User: The target is a LysR substrate-binding domain-containing protein from Pseudomonadota.

Target sequence: MRLHPQIKIHISLTDSLVSLIDDHIDLAIRMGRLQSSSLVSRKLCDLQRLIVAAPSYVARFGTPATPQDLAAHNCLEWQGDHDQLNHWKFNIDGAEVEFIAQGNFRSSNGLTLFAMCTEGVGVMRMAEHMALPAIRAGRLVRLLTAFEPRDQTAIHALFRPERRLLPRVRNFVDYLAALFQHPPWLADE

Starting nanobody, numbered sequentially: QVQLVESGGGLVQAGGSLRLSCAASGSNISTGTQGWYRQAPGKERELVAAITIIGRTSYADSVKGRFTISRDNAKNTVYLQMNSLKPEDTAVYYCNFKHNFRWLSSDDERDYWGKGTPVTVSS

Here is the predicted structure of the unmutated complex.
Amino acid sequence: MRLHPQIKIHISLTDSLVSLIDDHIDLAIRMGRLQSSSLVSRKLCDLQRLIVAAPSYVARFGTPATPQDLAAHNCLEWQGDHDQLNHWKFNIDGAEVEFIAQGNFRSSNGLTLFAMCTEGVGVMRMAEHMALPAIRAGRLVRLLTAFEPRDQTAIHALFRPERRLLPRVRNFVDYLAALFQHPPWLADE
Amino acid sequence: QVQLVESGGGLVQAGGSLRLSCAASGSNISTGTQGWYRQAPGKERELVAAITIIGRTSYADSVKGRFTISRDNAKNTVYLQMNSLKPEDTAVYYCNFKHNFRWLSSDDERDYWGKGTPVTVSS
Repeated sequence: MRLHPQIKIHISLTDSLVSLIDDHIDLAIRMGRLQSSSLVSRKLCDLQRLIVAAPSYVARFGTPATPQDLAAHNCLEWQGDHDQLNHWKFNIDGAEVEFIAQGNFRSSNGLTLFAMCTEGVGVMRMAEHMALPAIRAGRLVRLLTAFEPRDQTAIHALFRPERRLLPRVRNFVDYLAALFQHPPWLADE
Repeated sequence: QVQLVESGGGLVQAGGSLRLSCAASGSNISTGTQGWYRQAPGKERELVAAITIIGRTSYADSVKGRFTISRDNAKNTVYLQMNSLKPEDTAVYYCNFKHNFRWLSSDDERDYWGKGTPVTVSS
């Protein structure tokens, strides 16, 4: 796949809505739930979020049996404007439940949170593209799986309506859709 | 249901101290976040101090170094120690409790508030 130099791409790795009002951006990649907007979206793939911790963490502090048990655990926090990232969603017997994560470590950097989680500092709600390889490598364990929410988090390509007819934008979105048909984090081998 | 009862307010001279208490019933304060807010006449309610389920505290800039939030889980009570009081600290002080765990399909259970305790700091 080749990028055309005239296409400006913005990638958002948060649940927050990315604004495309800036004329410099032709295409944005967003991970999260879409809000109502005038933007055209194309779903590239589903992306689940998992509750995880290092084996060393659970050996010291125990395994939470229910989402309510998280109140006794050190839950790694996002710092900054993205308060919703600290609202961990669960499903209990068909009902949607929210836990507000609180702990002794906060960061605005997702790789820092990932590193702290793998070092056994606390429990994290981690997107599966990061979590699944770490689980397969034995660096993390998946927790509270019986309570995982039904709501889908997905990766979307977002663009303004006037851009969807541009062949360069359409071709790049088609390339991304093809790549995400087999997301590398879901490959067992 | 959660009830919050503030006490310890009153009249105090500038430079003095007060200790506010908030006794909670109907829920264990260890399951959520507590805060102290204040509202002066003609002003909006503002956050003064908060304490999380793990004991992390935060303060408004206007009170840092003078006010201390704490709690006693055994007494189900949260405190605000107010030192070096100034006339601009005059307000009604409200205790707040937020559950960290909520059912999203029910009525919105956002916050629980006490009725408030007035604090007057005279010059």

All structures and binding effects here are computed estimates, untested by experiment.

What happens with p.Thr31Leu, p.Lys98Phe and p.Asn100Leu in the nanobody? Thr31 (CDR1) and Lys98 (CDR3) have no stable contacts, while Asn100 (CDR3) touches target Phe99 and hydrogen-bonds to target Ile100 and Gln102.

Advisor: Together they are predicted to improve binding, making this the working design. Leu31 grazes target Gln68 and Ala71, Phe98 meets target Ile100, and Leu100 keeps the backbone pairing while covering target Phe99, Ile100 and Gln102. Nanobody Arg110 gains a salt bridge to target Glu98, though nanobody Arg56 loses one to target Glu77. Nonpolar burial may outweigh the lost polar bonds, but no substitution can be credited alone.

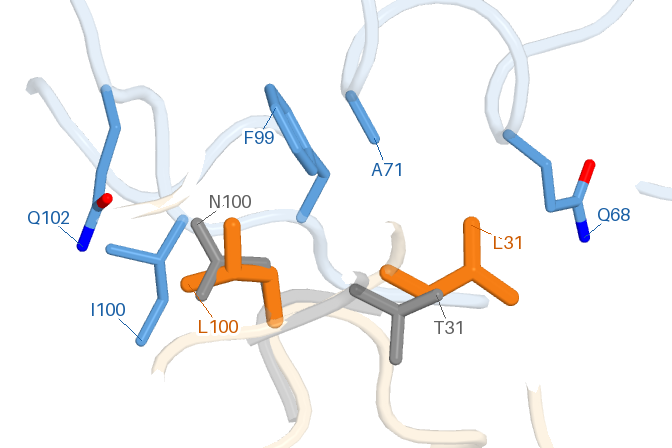
Substitutions p.Asn100Leu and p.Thr31Leu, old side chains gray and new orange, with target Gln68, Ala71, Phe99, Ile100 and Gln102 in blue. Throughout, dashed lines are the polar contacts of just the one model drawn; the text follows the consensus of the predictions, so the two can differ.

User: In CDR2, Thr52 only brushes target Gln102. What about p.Thr52Gly?

Advisor: Predicted binding is essentially unchanged, so the working design stays. Gly52 makes no lasting contact, and nanobody Ile54 leaves target Gly103 and Asn104. These contacts apparently contribute little.

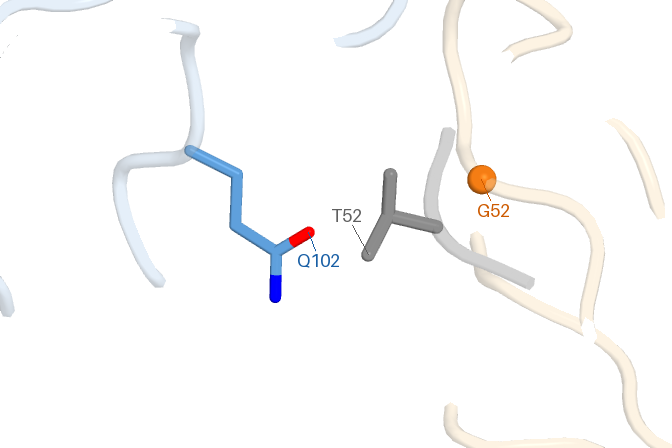
Substitution p.Thr52Gly beside target Gln102.

User: What does p.Phe101Gly do? This CDR3 ring rests against target Pro67, Gln68, Val97 and Phe99.

Advisor: It is expected to reduce affinity sharply and is dropped. No reliable pose emerges, probably because glycine leaves that largely nonpolar patch uncovered and loosens the loop.

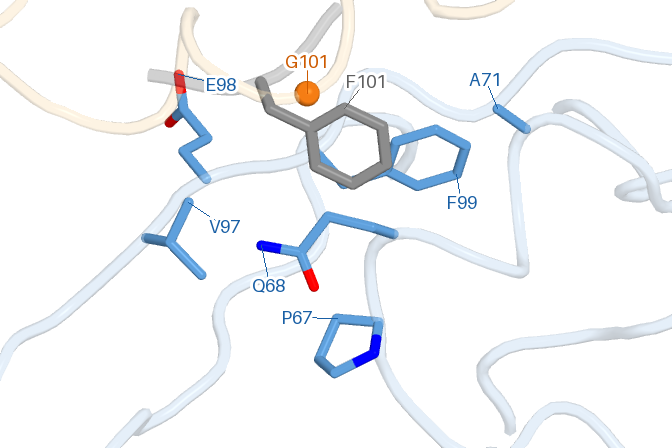
Substitution p.Phe101Gly, overlaid on the earlier pose, near target Pro67, Gln68, Val97 and Phe99.

User: And p.Leu104Ser? In CDR3, Leu104 lies against target Lys89, Glu96 and Glu98, pairing its backbone with Glu96.

Advisor: The substitution is predicted to impair binding, so leucine stays. Serine keeps the pairing and adds a hydrogen bond to the target Glu96 backbone, but loses target Lys89 and Glu98. Leucine likely suits the hydrocarbon stems of these charged residues better.

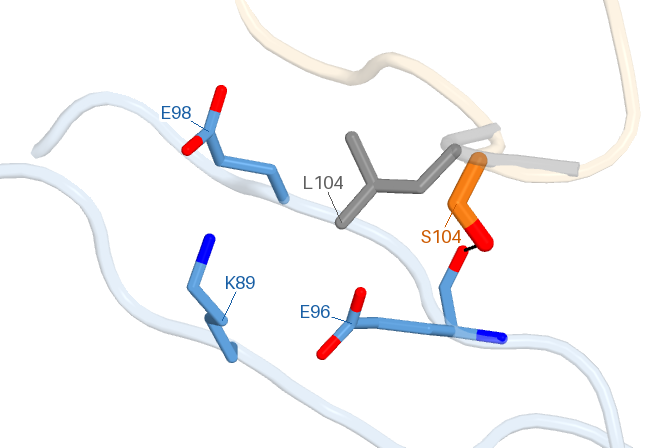
Substitution p.Leu104Ser with target Lys89, Glu96 and Glu98.

User: How does p.Phe101Val fare, where the ring covers target Pro67, Gln68, Val97 and Phe99?

Advisor: It is expected to reduce affinity and is set aside. The pose is uncertain, but valine, although nonpolar, is presumably too short to span the patch.

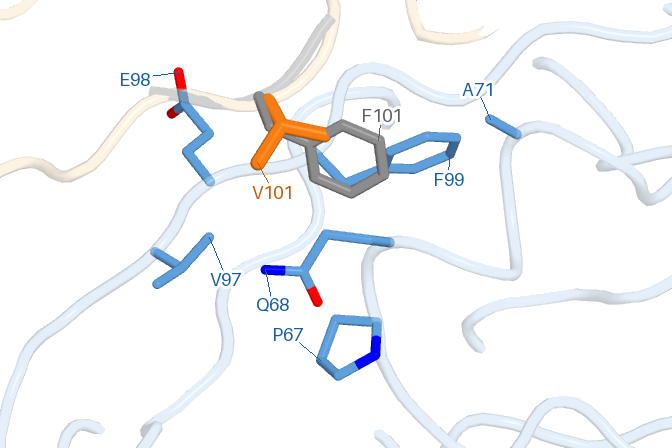
Substitution p.Phe101Val near target Pro67, Gln68, Val97 and Phe99.

User: Trp103 in CDR3 sits on target Ile92, Ala95 and Val97. What follows from p.Trp103Arg?

Advisor: Binding is predicted to improve, and this becomes the working design. Arg103 only skims target Ala95, Glu96 and Val97, and nanobody Ile54 loses target Gly103, so the contacts don't explain the gain. A positive charge may suit this acidic strand, though no salt bridge appears.

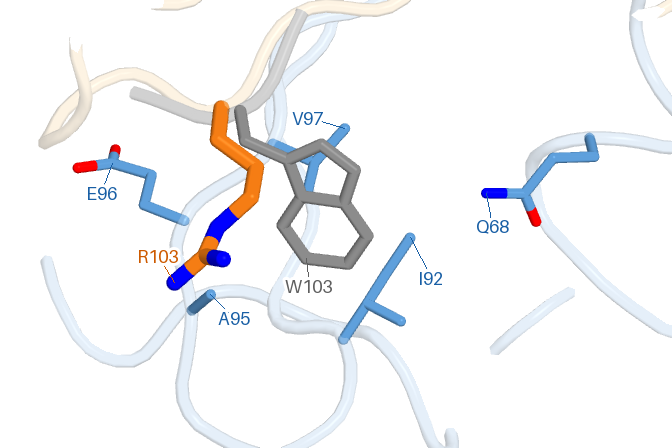
Substitution p.Trp103Arg with target Ile92, Ala95, Glu96 and Val97.

User: What about p.Thr33Ser, p.Ile53Val and p.Leu100Lys together? Thr33 (CDR1) grazes target Gln102, Ile53 (CDR2) touches target Ala71 and Gln102, and Leu100 contacts target Phe99 and Gln102 while pairing with the target Ile100 backbone.

Advisor: The combination is expected to reduce affinity and is not kept. Ser33 loses its contact, Val53 keeps both, and Lys100 adds packing on target Ile100 and a hydrogen bond to target Gln102. Nanobody Thr52 and Ile54 also gain contacts. Placing a charge against nonpolar residues may be costly, but the effects cannot be separated.

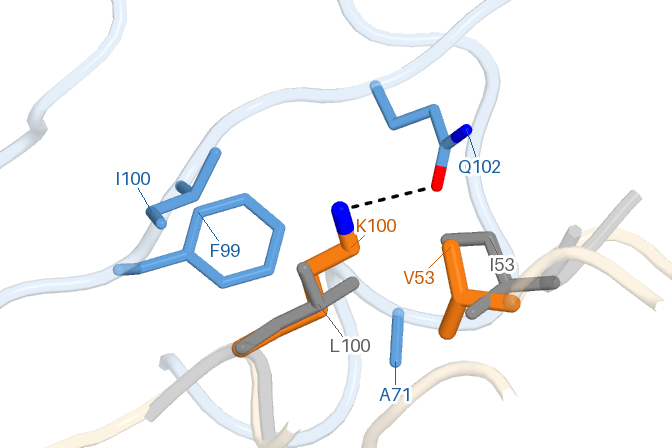
Substitutions p.Leu100Lys and p.Ile53Val with target Ala71, Phe99, Ile100 and Gln102.

User: What if p.Leu104His replaces the leucine against target Lys89, Glu96 and Glu98?

Advisor: That is predicted to impair binding severely, so leucine remains. There is no dependable pose. A rigid, polar ring may fit poorly among those side chains.

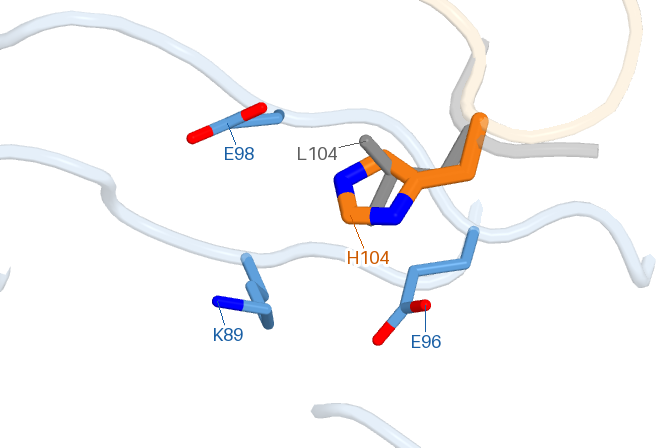
Substitution p.Leu104His near target Lys89, Glu96 and Glu98.

User: Consider p.Leu31Gln, p.Phe98Arg and p.Arg102Gly. Leu31 touches target Gln68, Phe98 touches target Ile100, and Arg102 (CDR3) holds target Glu98 through backbone pairing and a salt bridge.

Advisor: Expected affinity falls steeply, and the set is discarded. No pose is trustworthy. Losing nonpolar packing, losing the salt bridge and adding backbone flexibility could each contribute.

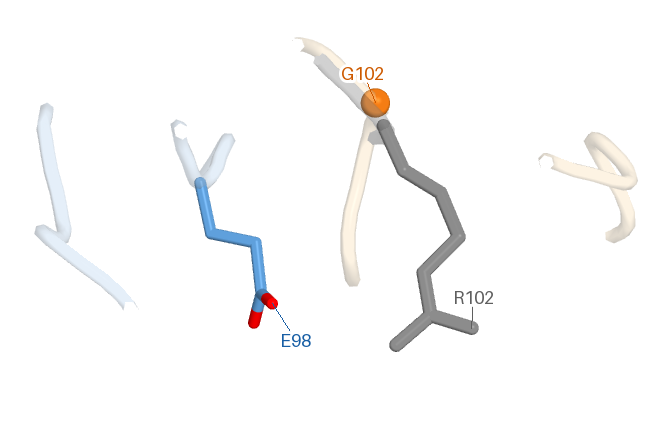
Substitution p.Arg102Gly beside target Glu98.

User: Arg110 in CDR3 forms a salt bridge with target Glu98, hydrogen-bonds to its backbone and touches target Ile100. What does p.Arg110Trp do?

Advisor: It is predicted to impair binding, so arginine is retained. Tryptophan packs against both residues but makes neither polar bond, suggesting that bulk cannot replace arginine's charge and hydrogen bonding.

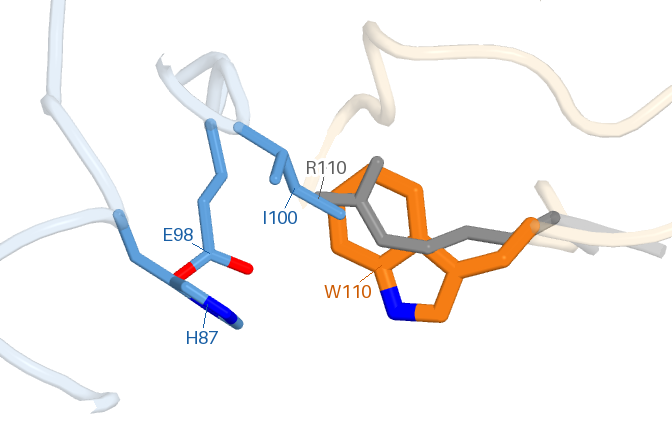
Substitution p.Arg110Trp with target His87, Glu98 and Ile100.

User: And p.Ile54Leu in CDR2, where isoleucine now has no consistent target contact?

Advisor: This is expected to enhance affinity and is carried into the working design. Leu54 reaches Gly103 in a target loop, perhaps because branching farther from the backbone fits that surface better.

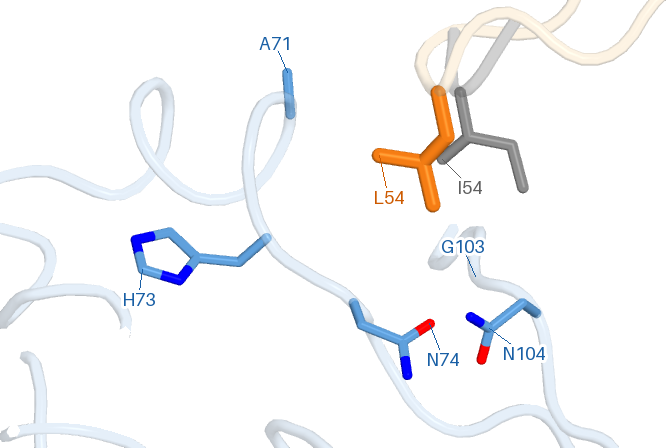
Substitution p.Ile54Leu near target His73, Asn74, Gly103 and Asn104.

User: How about p.Arg56Gln, p.Phe101Tyr and p.Leu104Ala? Arg56 (CDR2) brushes target Asn104, Phe101 covers target Pro67, Gln68, Val97 and Phe99, and Leu104 meets target Lys89, Glu96 and Glu98.

Advisor: Together they are predicted to impair binding greatly and are not adopted. The model finds no convincing pose. Alanine probably sacrifices packing, as serine did, and tyrosine's hydroxyl may be hard to accommodate, but neither is tested alone.

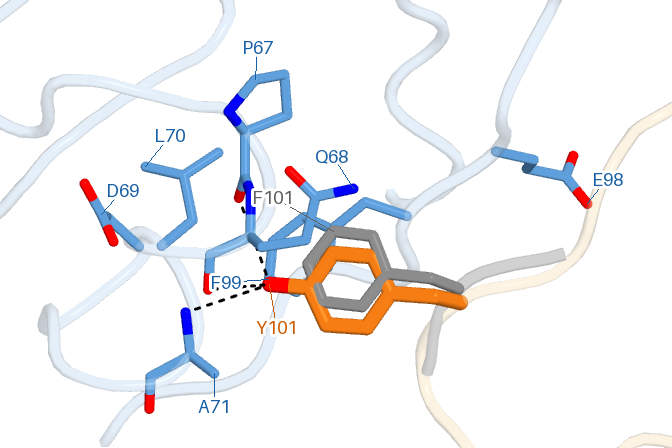
Substitution p.Phe101Tyr near target Pro67, Gln68, Ala71 and Phe99.

User: What comes of p.Leu31Ser, p.Leu100Pro and p.Phe101Leu? Leu31 touches target Gln68, and Phe101 covers the patch around target Pro67 and Val97. Leu100 contacts target Phe99, Ile100 and Gln102, pairing its backbone with Ile100.

Advisor: A large drop in affinity is expected, so the working design stands. The pose is unresolved. Proline lacks the amide hydrogen used in strand pairing, a plausible cause, though the other substitutions may also cost packing.

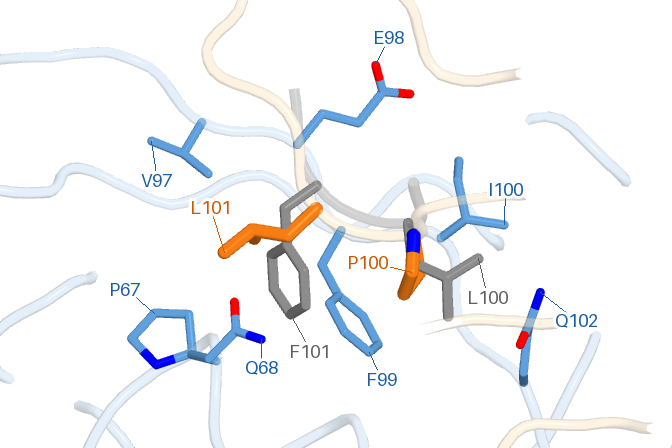
Substitutions p.Phe101Leu and p.Leu100Pro near target Pro67, Val97, Phe99 and Ile100.

User: And p.Thr33Gly, p.Arg102Pro and p.Arg103Leu? Thr33 grazes target Gln102, Arg102 has its backbone pairing and salt bridge with target Glu98, and Arg103 skims target Ala95, Glu96 and Val97.

Advisor: This trio is predicted to impair binding heavily and is left behind. No credible pose forms. Proline could disrupt the pairing, and positive charge disappears beside an acidic strand, but the blame cannot be apportioned.

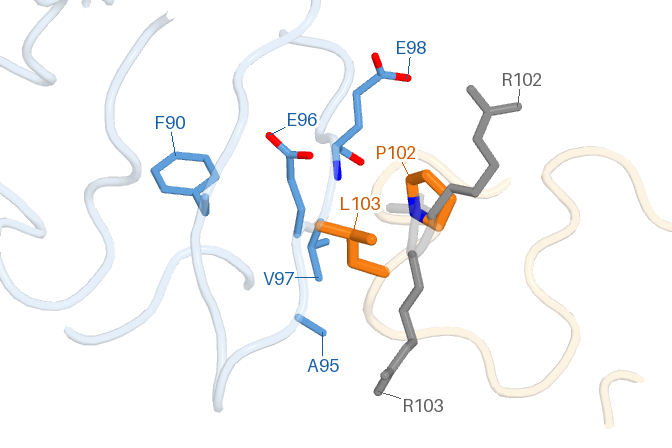
Substitutions p.Arg103Leu and p.Arg102Pro, overlaid on the earlier pose, near target Ala95, Glu96, Val97 and Glu98.

User: What does p.Leu104Gly do to the leucine's contacts with target Lys89, Glu96 and Glu98?

Advisor: It is expected to reduce affinity, so leucine stays. Only the backbone pairing with target Glu96 survives, which suggests that leucine's packing matters in its own right.

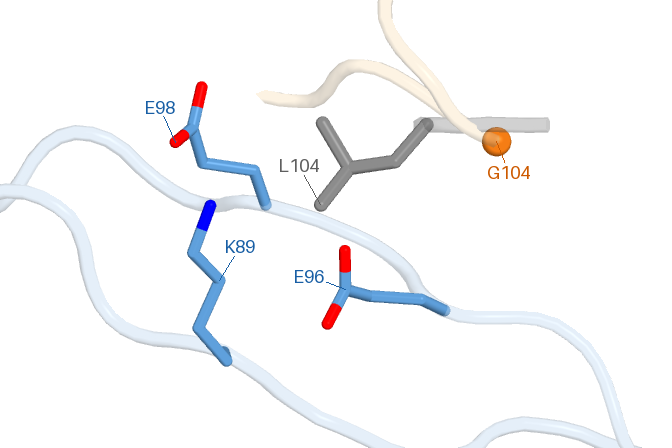
Substitution p.Leu104Gly with target Lys89, Glu96 and Glu98.

User: What about p.Arg102Ser, at the arginine that is backbone-paired and salt-bridged to target Glu98?

Advisor: The change is predicted to impair binding and is not taken up. Serine preserves the pairing but loses the salt bridge, so the charge probably contributes.

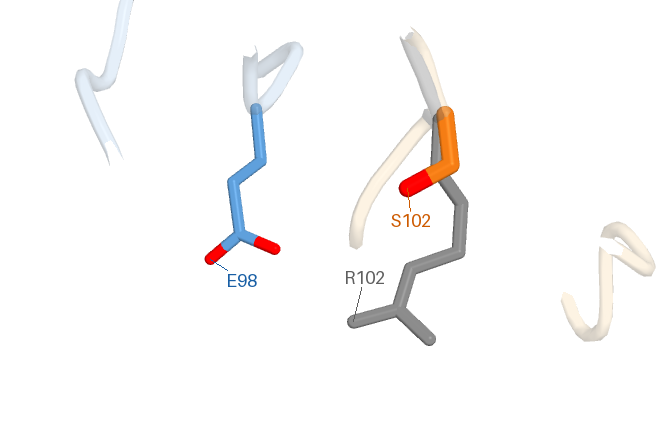
Substitution p.Arg102Ser beside target Glu98.

User: Ile53 rests on target Ala71 and Gln102. How does p.Ile53Thr fare?

Advisor: Affinity is expected to be enhanced, and this becomes the working design. Thr53 still touches Ala71, in a target helix, and now hydrogen-bonds to its backbone. That bond likely outweighs its lost packing on target Gln102 and the lost contact between nanobody Leu54 and target Gly103.

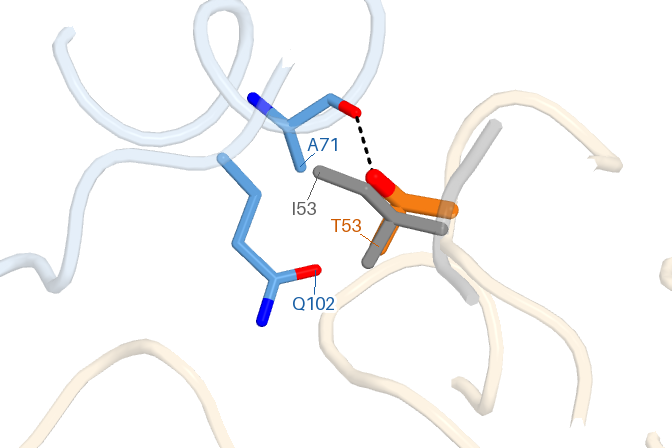
Substitution p.Ile53Thr with target Ala71 and Gln102.

User: Which design is best overall, and what does this target want?

Advisor: The best carries p.Thr31Leu, p.Ile53Thr, p.Ile54Leu, p.Lys98Phe, p.Asn100Leu and p.Trp103Arg. It has a confidently modeled interface and is predicted to improve binding greatly over the start.

Final sequence: QVQLVESGGGLVQAGGSLRLSCAASGSNISLGTQGWYRQAPGKERELVAAITTLGRTSYADSVKGRFTISRDNAKNTVYLQMNSLKPEDTAVYYCNFFHLFRRLSSDDERDYWGKGTPVTVSS

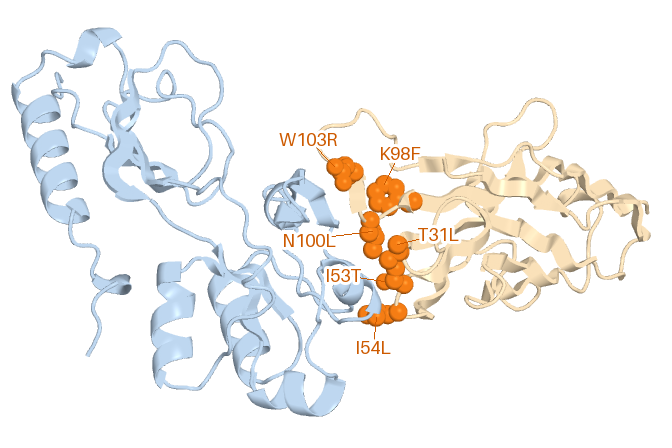
The final complex, with the target pale blue, the nanobody pale orange and the changed side chains as orange spheres.

The predictions favor a CDR3 whose backbone at positions 100, 102 and 104 pairs with target Ile100, Glu98 and Glu96, respectively. Along that strand, they favor nanobody Phe101 over target Pro67, Gln68, Val97 and Phe99, Leu104 across target Lys89, Glu96 and Glu98, and arginines at 102 and 110 to engage target Glu98. At nanobody position 103, arginine is preferred to tryptophan.

Nonpolar nanobody residues Leu31, Phe98 and Leu100 are supported only as a group. In CDR2, the predictions favor Thr53 bonding to the target Ala71 backbone, and Leu54, which ends up against target Ala72, His73 and Asn74.

They argue against shrinking nanobody Phe101, putting small or polar residues at 104, and removing the charge at 102 or 110. Proline at 100 or 102 also looks risky, though it appears only alongside other substitutions.